Shaping a minibinder against a tail assembly chaperone

The starting design was a 71-residue minibinder with two helices joined by a short loop, both lying against its target, a tail assembly chaperone. All structures and binding outcomes described here were computed, and none was measured.

Target sequence: MAASKKQKRDRRVKLAEFRVQAIESEGALSSLEIEADNGEVFVIPHPLMLNDEEQERIEKHNRGDGLDREQLFDENGEPMKDLAGNPMTRIVEPHKINGVECPPAVVRSAIAIMGEETYARFKAAGGHANDVQLAWNYLVATIKEREEEDPNS

Starting binder sequence: QKEEEYEELEELKEYLEELVEELEYLMEEIERKESTNDGNDDEVRKLYEIVVEIYRFLMKKYEEVEEYLDQ

Backbone model:
Amino acid sequence: MAASKKQKRDRRVKLAEFRVQAIESEGALSSLEIEADNGEVFVIPHPLMLNDEEQERIEKHNRGDGLDREQLFDENGEPMKDLAGNPMTRIVEPHKINGVECPPAVVRSAIAIMGEETYARFKAAGGHANDVQLAWNYLVATIKEREEEDPNS
Amino acid sequence: QKEEEYEELEELKEYLEELVEELEYLMEEIERKESTNDGNDDEVRKLYEIVVEIYRFLMKKYEEVEEYLDQ
Repeated sequence: MAASKKQKRDRRVKLAEFRVQAIESEGALSSLEIEADNGEVFVIPHPLMLNDEEQERIEKHNRGDGLDREQLFDENGEPMKDLAGNPMTRIVEPHKINGVECPPAVVRSAIAIMGEETYARFKAAGGHANDVQLAWNYLVATIKEREEEDPNS
Repeated sequence: QKEEEYEELEELKEYLEELVEELEYLMEEIERKESTNDGNDDEVRKLYEIVVEIYRFLMKKYEEVEEYLDQ
């Protein structure tokens, strides 16, 4: 069989091309471009296109880092402690930072995704935090599954 | 017979430790969901309160067993 070298596969990929190709080969988009009415374009990346710093920023938001916490007490009014003996706490509701009620979680999430300065420009151009959530929902949807559910097949 | 009682209590202590650790993890996961869901979901809040009550009960039992074994 003269094709033995033909069967060897290239085990090397270029990093920048790999990310985009991996996402788009599954029928998803690597980013969504949102053009505001003033003509300014905002790019919302697919979650898999996030760098480590962006990912960490979003994970800190998801954990509630920086939100005020309060101590838990048992039925006798004594402080609750975990198995290691540390005081147990919970996030204060409504959510606060240093005693001040903070923006809704959807707004904080949009800021975590876009960054504070980019979100401020997006908002000034008429954008809302819900638009960012809709963009991410759209990006993570699988176009491949919708095509496979053709009613005539 | 006294030795059998201590062995059974040690096994109970270990089981309670496992349950308490799982509840601690669950409480953390519920808070994570709540922080990304605006913190206004009454059903999630009710679930969290139920888990805390179960935790109180199991932790109290763990402490009673531990105290008895330390005597």

The binder's first helix ran from the target's Leu83 past Met88 and Ile91 to Asn62, and its connecting loop reached target Ala105. The second helix came back along the target's Arg90, Met80 and Leu83. Each new design was made from the best design so far and compared with it.

The first mutation was E24K. In the binder's first helix, Glu24 hydrogen bonded to the backbone of target Leu83 and sat near the negatively charged Asp82. Predicted affinity was higher with lysine, and the mutation was kept. Lys24 formed a salt bridge with target Asp82 and rested against both it and Met88, while binder Tyr55 gained a hydrogen bond to the backbone of target Lys81. Turning a charge repulsion into an attraction was the likely reason for the gain.

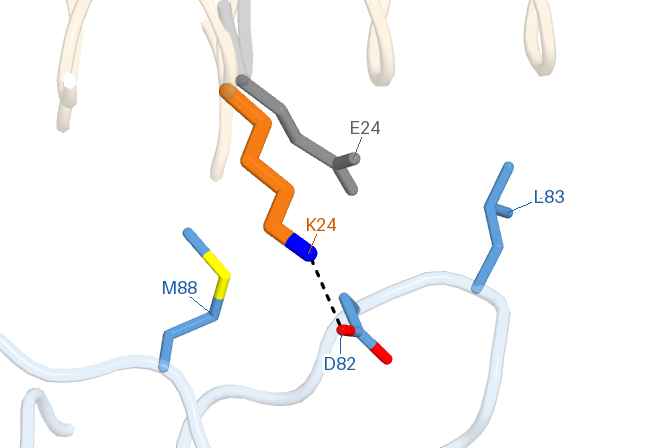
E24K beside target Asp82, Leu83 and Met88, with the old side chain in gray, the new one in orange and target residues in blue. Dashes in these pictures mark polar contacts in a single prediction; the text goes by what most predictions agree on, which may be fewer bonds.

Next came S35A, near the end of the first helix. In the best design so far, Ser35 used its backbone to hydrogen bond with target Arg108. The calculation rated the two designs about equally, so serine stayed. Ala35 only grazed its target neighbors, including Asn62, His95 and Arg108, which suggested that little depended on this position.

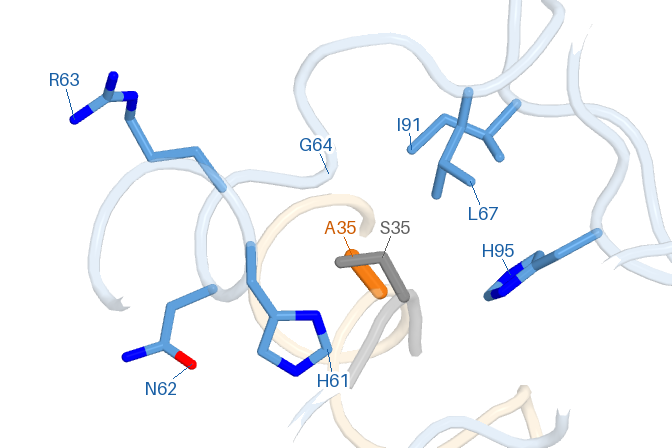
S35A among target residues including Asn62, Arg63, Ile91 and His95.

E31D shortened an acidic side chain in the first helix. Glu31 made a salt bridge with target Arg69, lay against Arg90 and Ile91, and hydrogen bonded to the Ile91 backbone. The mutation was predicted to strengthen binding and was carried forward with E24K. Asp31 made the same contacts, and the only addition elsewhere was an approach between two positive charges, binder Arg45 and target Arg90. These contacts did not explain the gain, although a shorter side chain may give up less freedom when held in place.

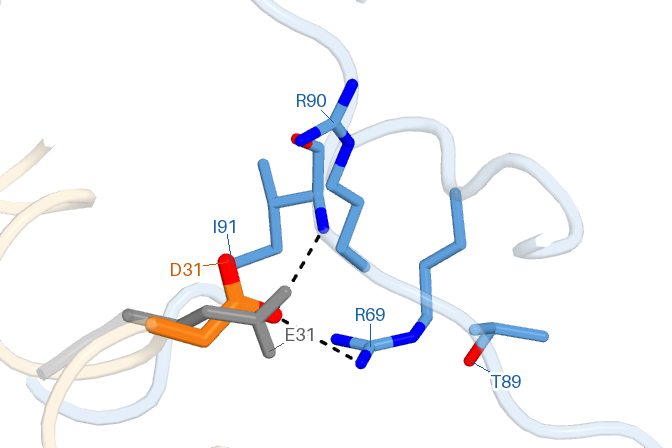
E31D with target Arg69, Thr89, Arg90 and Ile91.

V20I added a carbon to binder Val20, a first-helix residue touching target Leu83. Predicted affinity was essentially unchanged, and valine was retained. Ile20 touched the same leucine, and its extra bulk apparently found nothing new to cover.

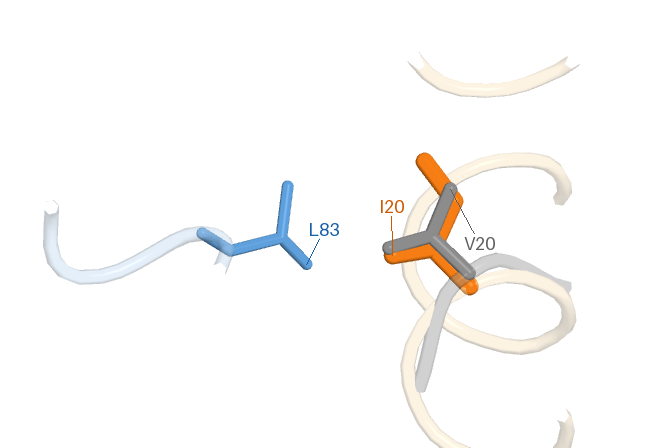
V20I next to target Leu83.

K2N replaced a lysine at the start of the binder that had no lasting contact with the target. The design performed about the same in silico and was set aside. Asn2 found no partner either, as might be expected so far from the interface.

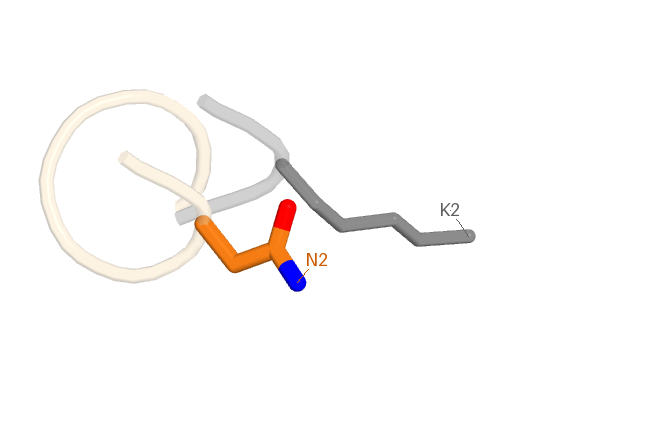
K2N, with no target residue near enough to be drawn.

The next design combined R32W, Y48F and Y55W. In the first helix, Arg32 lay against target Asn62 and Arg63. In the second, Tyr48 touched target Arg90, while Tyr55 sat against target Met80 and Met88 and hydrogen bonded to the Lys81 backbone. The combination was disfavored by the calculation and was dropped.

Trp32 touched only target Arg63, Phe48 met Leu72 and Arg90, and Trp55 contacted Met80, Lys81 and Met88 without the hydrogen bond. Binder Thr36 also lost its hold on target His61 and Asn62. A new backbone hydrogen bond from binder Glu34 to target His95, and the separation of binder Arg45 from target Arg90, evidently did not compensate. The losses at positions 55 and 36 were plausible causes, but no single mutation could be blamed.

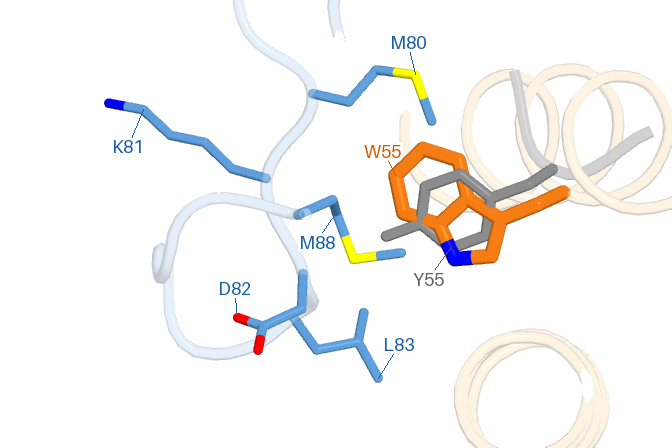
Y55W with target Met80, Lys81, Asp82, Leu83 and Met88.

E17V put a hydrophobic residue in place of Glu17, which leaned on target Leu83 from the first helix. The result was a near tie by the score, so glutamate remained. Val17 also leaned on Leu83, and the carbon portion of glutamate may already have supplied what this contact needed.

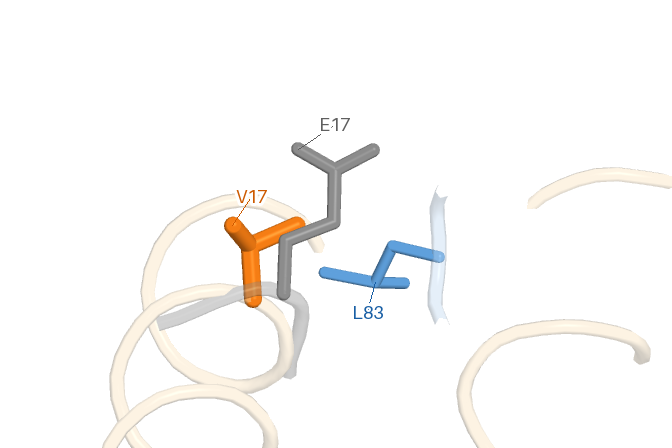
E17V next to target Leu83.

Y55I changed only Tyr55, the binder residue that spanned target Met80 and Met88 and bonded to the Lys81 backbone. Predicted affinity was lower, and the tyrosine stayed. Ile55 kept only the contact with Met88. Binder Met27 picked up target Leu72, but binder Glu21, Lys24 and Glu49 lost their respective contacts with target Leu83, Met88 and Arg90. Tyrosine probably suited this site because it combines a broad ring for the methionines with a hydroxyl for the backbone. Neither isoleucine nor tryptophan had reproduced that hydrogen bond.

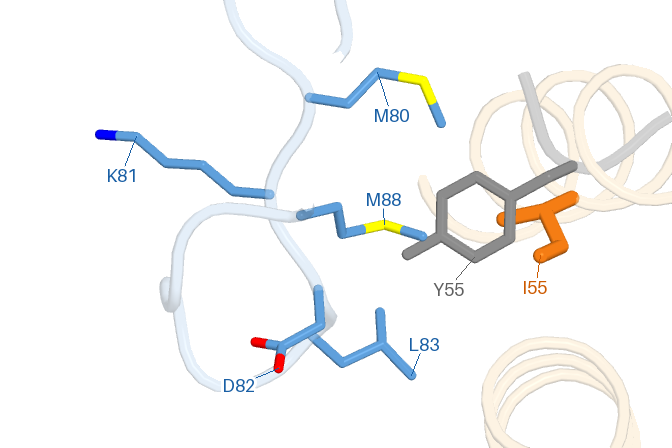
Y55I with target Met80, Lys81, Asp82, Leu83 and Met88.

In the second helix, E49D shortened Glu49, which formed a salt bridge with target Arg90. The calculation showed no real preference, and the mutation was not adopted. Asp49 scarcely reached Arg90, and binder Arg45 was no longer close to that arginine. Either the salt bridge was worth little, or reduced repulsion offset its loss.

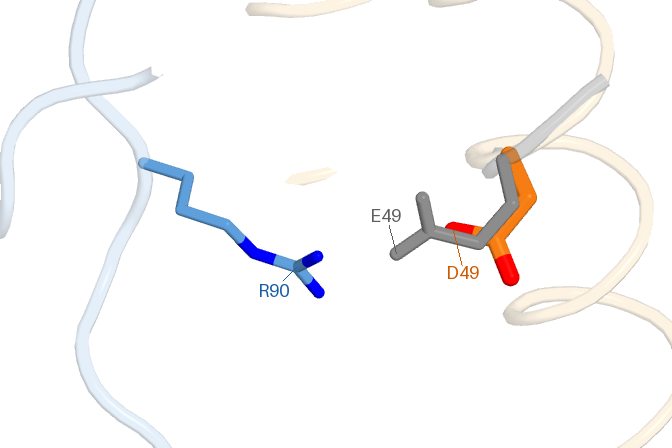
E49D next to target Arg90.

V20L returned to binder Val20 and its contact with target Leu83. Binding was predicted to stay about the same, and valine again remained. Leu20 kept the contact, as isoleucine had, so this position seemed to accept any of these branched hydrophobic side chains.

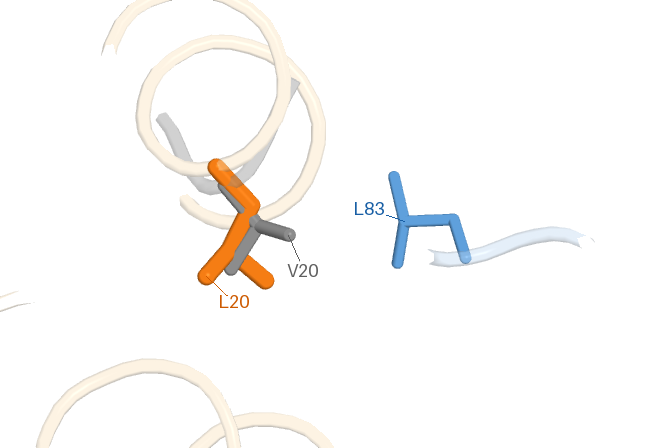
V20L next to target Leu83.

R32A, E34L and T36L together remodelled the end of the first helix. Arg32 touched target Asn62 and Arg63, Glu34 sat near the like charge of target Glu93, and Thr36 rested on target His61 and Asn62. This design outperformed the best design so far in silico, and all three mutations joined E24K and E31D.

Ala32 still touched target Arg63, Leu34 only brushed Arg90, Glu93 and His95, and Leu36 kept the contacts with His61 and Asn62. The salt bridge from binder Glu49 to target Arg90 disappeared. The gain may have come from removing an acid near Glu93, removing a positive charge near Arg63, or laying more nonpolar surface against His61. Because the mutations arrived together, their contributions could not be separated.

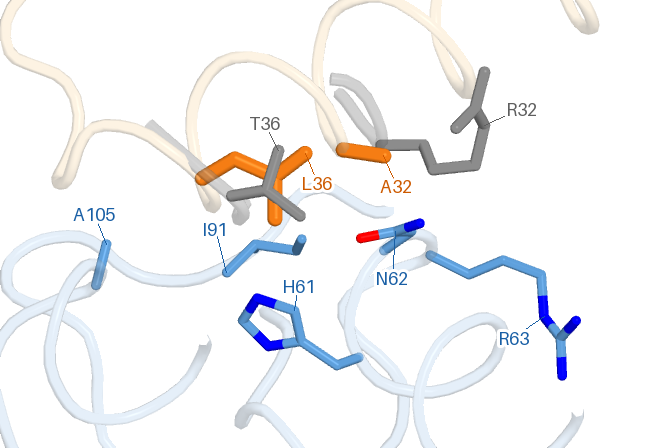
T36L and R32A with target His61, Asn62, Arg63, Ile91 and Ala105.

Another design grouped Y6R, V20I and M59F. Binder Tyr6 had no stable target contact, while Val20 and Met59 met target Leu83 from the first and second helices respectively. Predicted affinity hardly moved, and none of these mutations was kept. Arg6 stayed off the interface, Ile20 remained on Leu83, and Phe59 spread across target Lys81, Asp82 and Leu83. Touching more of this target loop brought no evident benefit, at least in this combination.

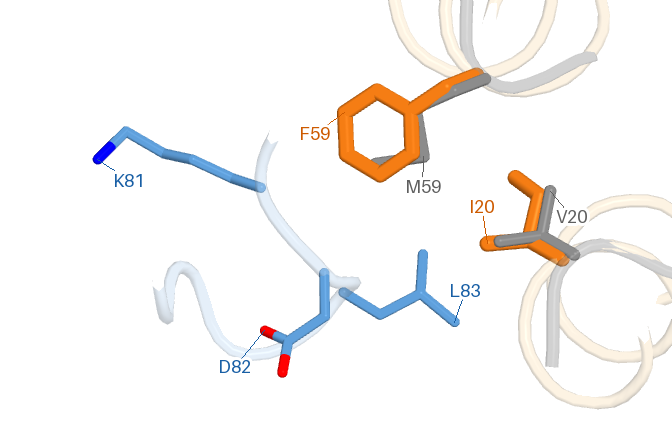
M59F and V20I with target Lys81, Asp82 and Leu83.

E5N removed the charge of Glu5, an early first-helix residue with no consistent partner on the target. The design was comparable by the score and was not pursued. Asn5 was just as uninvolved, which probably accounted for the result.

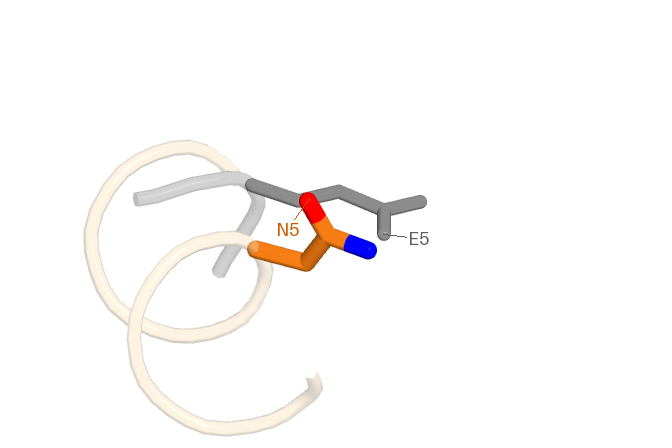
E5N, with no target residue close enough to show.

L12R, V20I and S35A were then combined along the first helix. Leu12 lay outside the interface, Val20 touched target Leu83, and the Ser35 backbone bonded to target Arg108. The calculation neither favored nor disfavored the set, so the best design so far stood. Arg12 made no regular contact, Ile20 kept Leu83, and Ala35 retained the bond to Arg108 while touching target His95. The existing interactions were largely preserved, a likely reason for the even result.

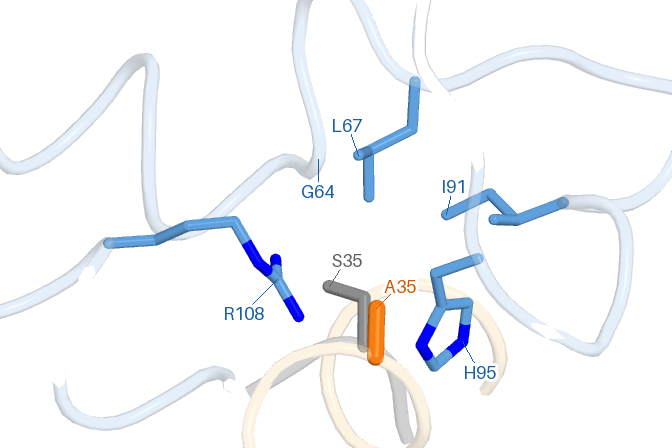
S35A with target Gly64, Leu67, Ile91, His95 and Arg108.

Y48F, this time alone, removed the hydroxyl from binder Tyr48, which lay against target Arg90. Predicted binding was about level, and tyrosine was retained. Phe48 made the same contact, suggesting that the ring was sufficient. This also pointed toward the tryptophans as the trouble in the earlier design containing Y48F, although the binder had changed in between.

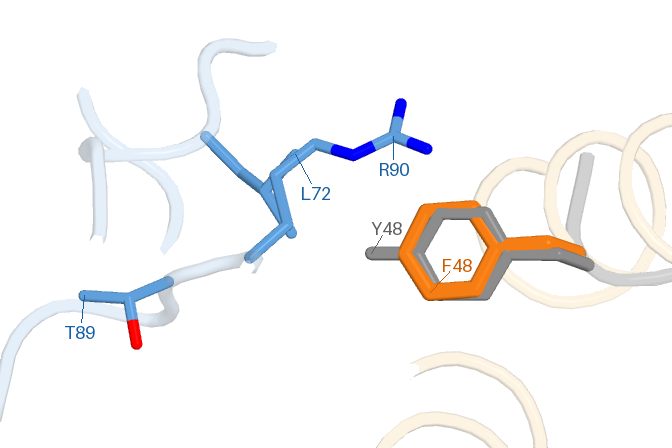
Y48F with target Leu72, Thr89 and Arg90.

E11V replaced Glu11, a first-helix residue that did not reliably engage the target. The design roughly matched the best design so far in silico and was left behind. Val11 did not engage the target either, so its nonpolar surface presumably had nothing there to bury against.

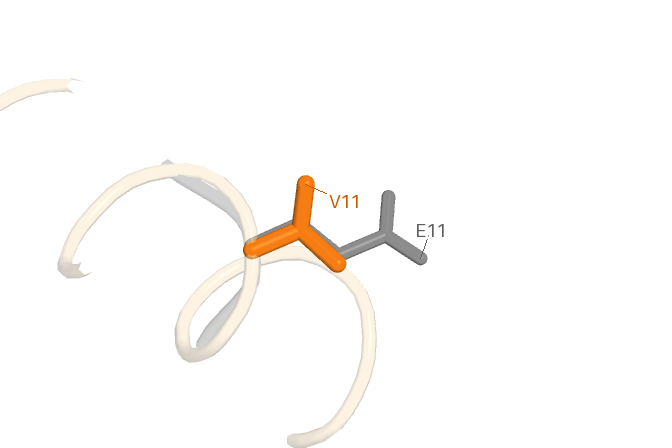
E11V, with no target residue within drawing range.

S35A was then tested alone between its new neighbors, Leu34 and Leu36, where the Ser35 backbone still bonded to target Arg108. Predicted affinity was similar, and serine stayed. Ala35 kept that bond and rested against target His95. As in the other designs with alanine here, the serine hydroxyl appeared dispensable.

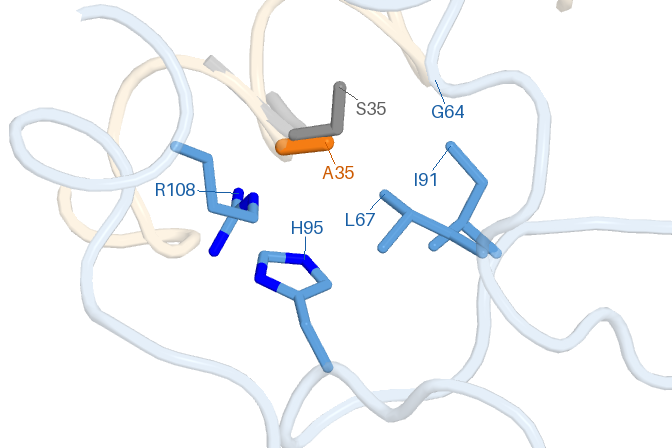
S35A beside target Gly64, Leu67, Ile91, His95 and Arg108.

The best design overall carried E24K, E31D, R32A, E34L and T36L. It was far superior to the starting design by the score, and its interface was predicted with confidence.

Final binder sequence: QKEEEYEELEELKEYLEELVEELKYLMEEIDAKLSLNDGNDDEVRKLYEIVVEIYRFLMKKYEEVEEYLDQ

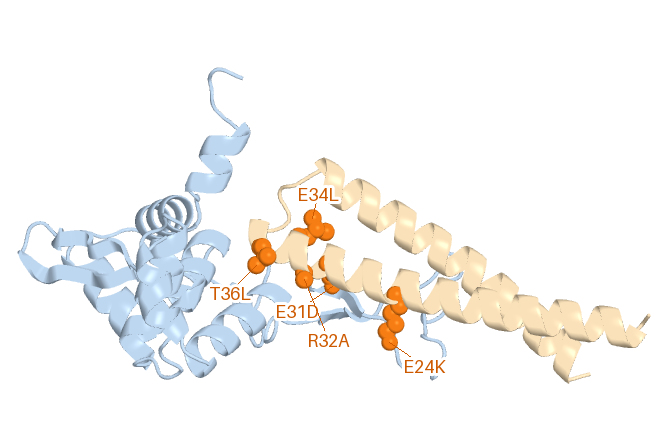
The final complex, with the target in pale blue, the binder in pale orange and the side chains that differ from the start as orange spheres.

Against this target, the predictions favored a binder that matched local charges: lysine at position 24 facing target Asp82, and aspartate at 31 engaging target Arg69 and the Ile91 backbone. They favored tyrosine at 55 to cover target Met80 and Met88 and bond to the Lys81 backbone. At the end of the first helix, they preferred the nonpolar Ala32, Leu34 and Leu36 as a group.

Around these positions, the modelled binder surrounded target Leu83 with residues 17, 20, 21, 59 and 62, and the larger or more hydrophobic residues tried there added nothing. Either tyrosine or phenylalanine served at 48 against target Arg90. Binder Asp38 paired with target Arg108, and binder Val52 and Arg56 met target Met80, though these three were never varied. The predictions argued against an acid facing Asp82 and against replacements for Tyr55 that give up its hydrogen bond, and they offered no reward for changing residues away from the interface.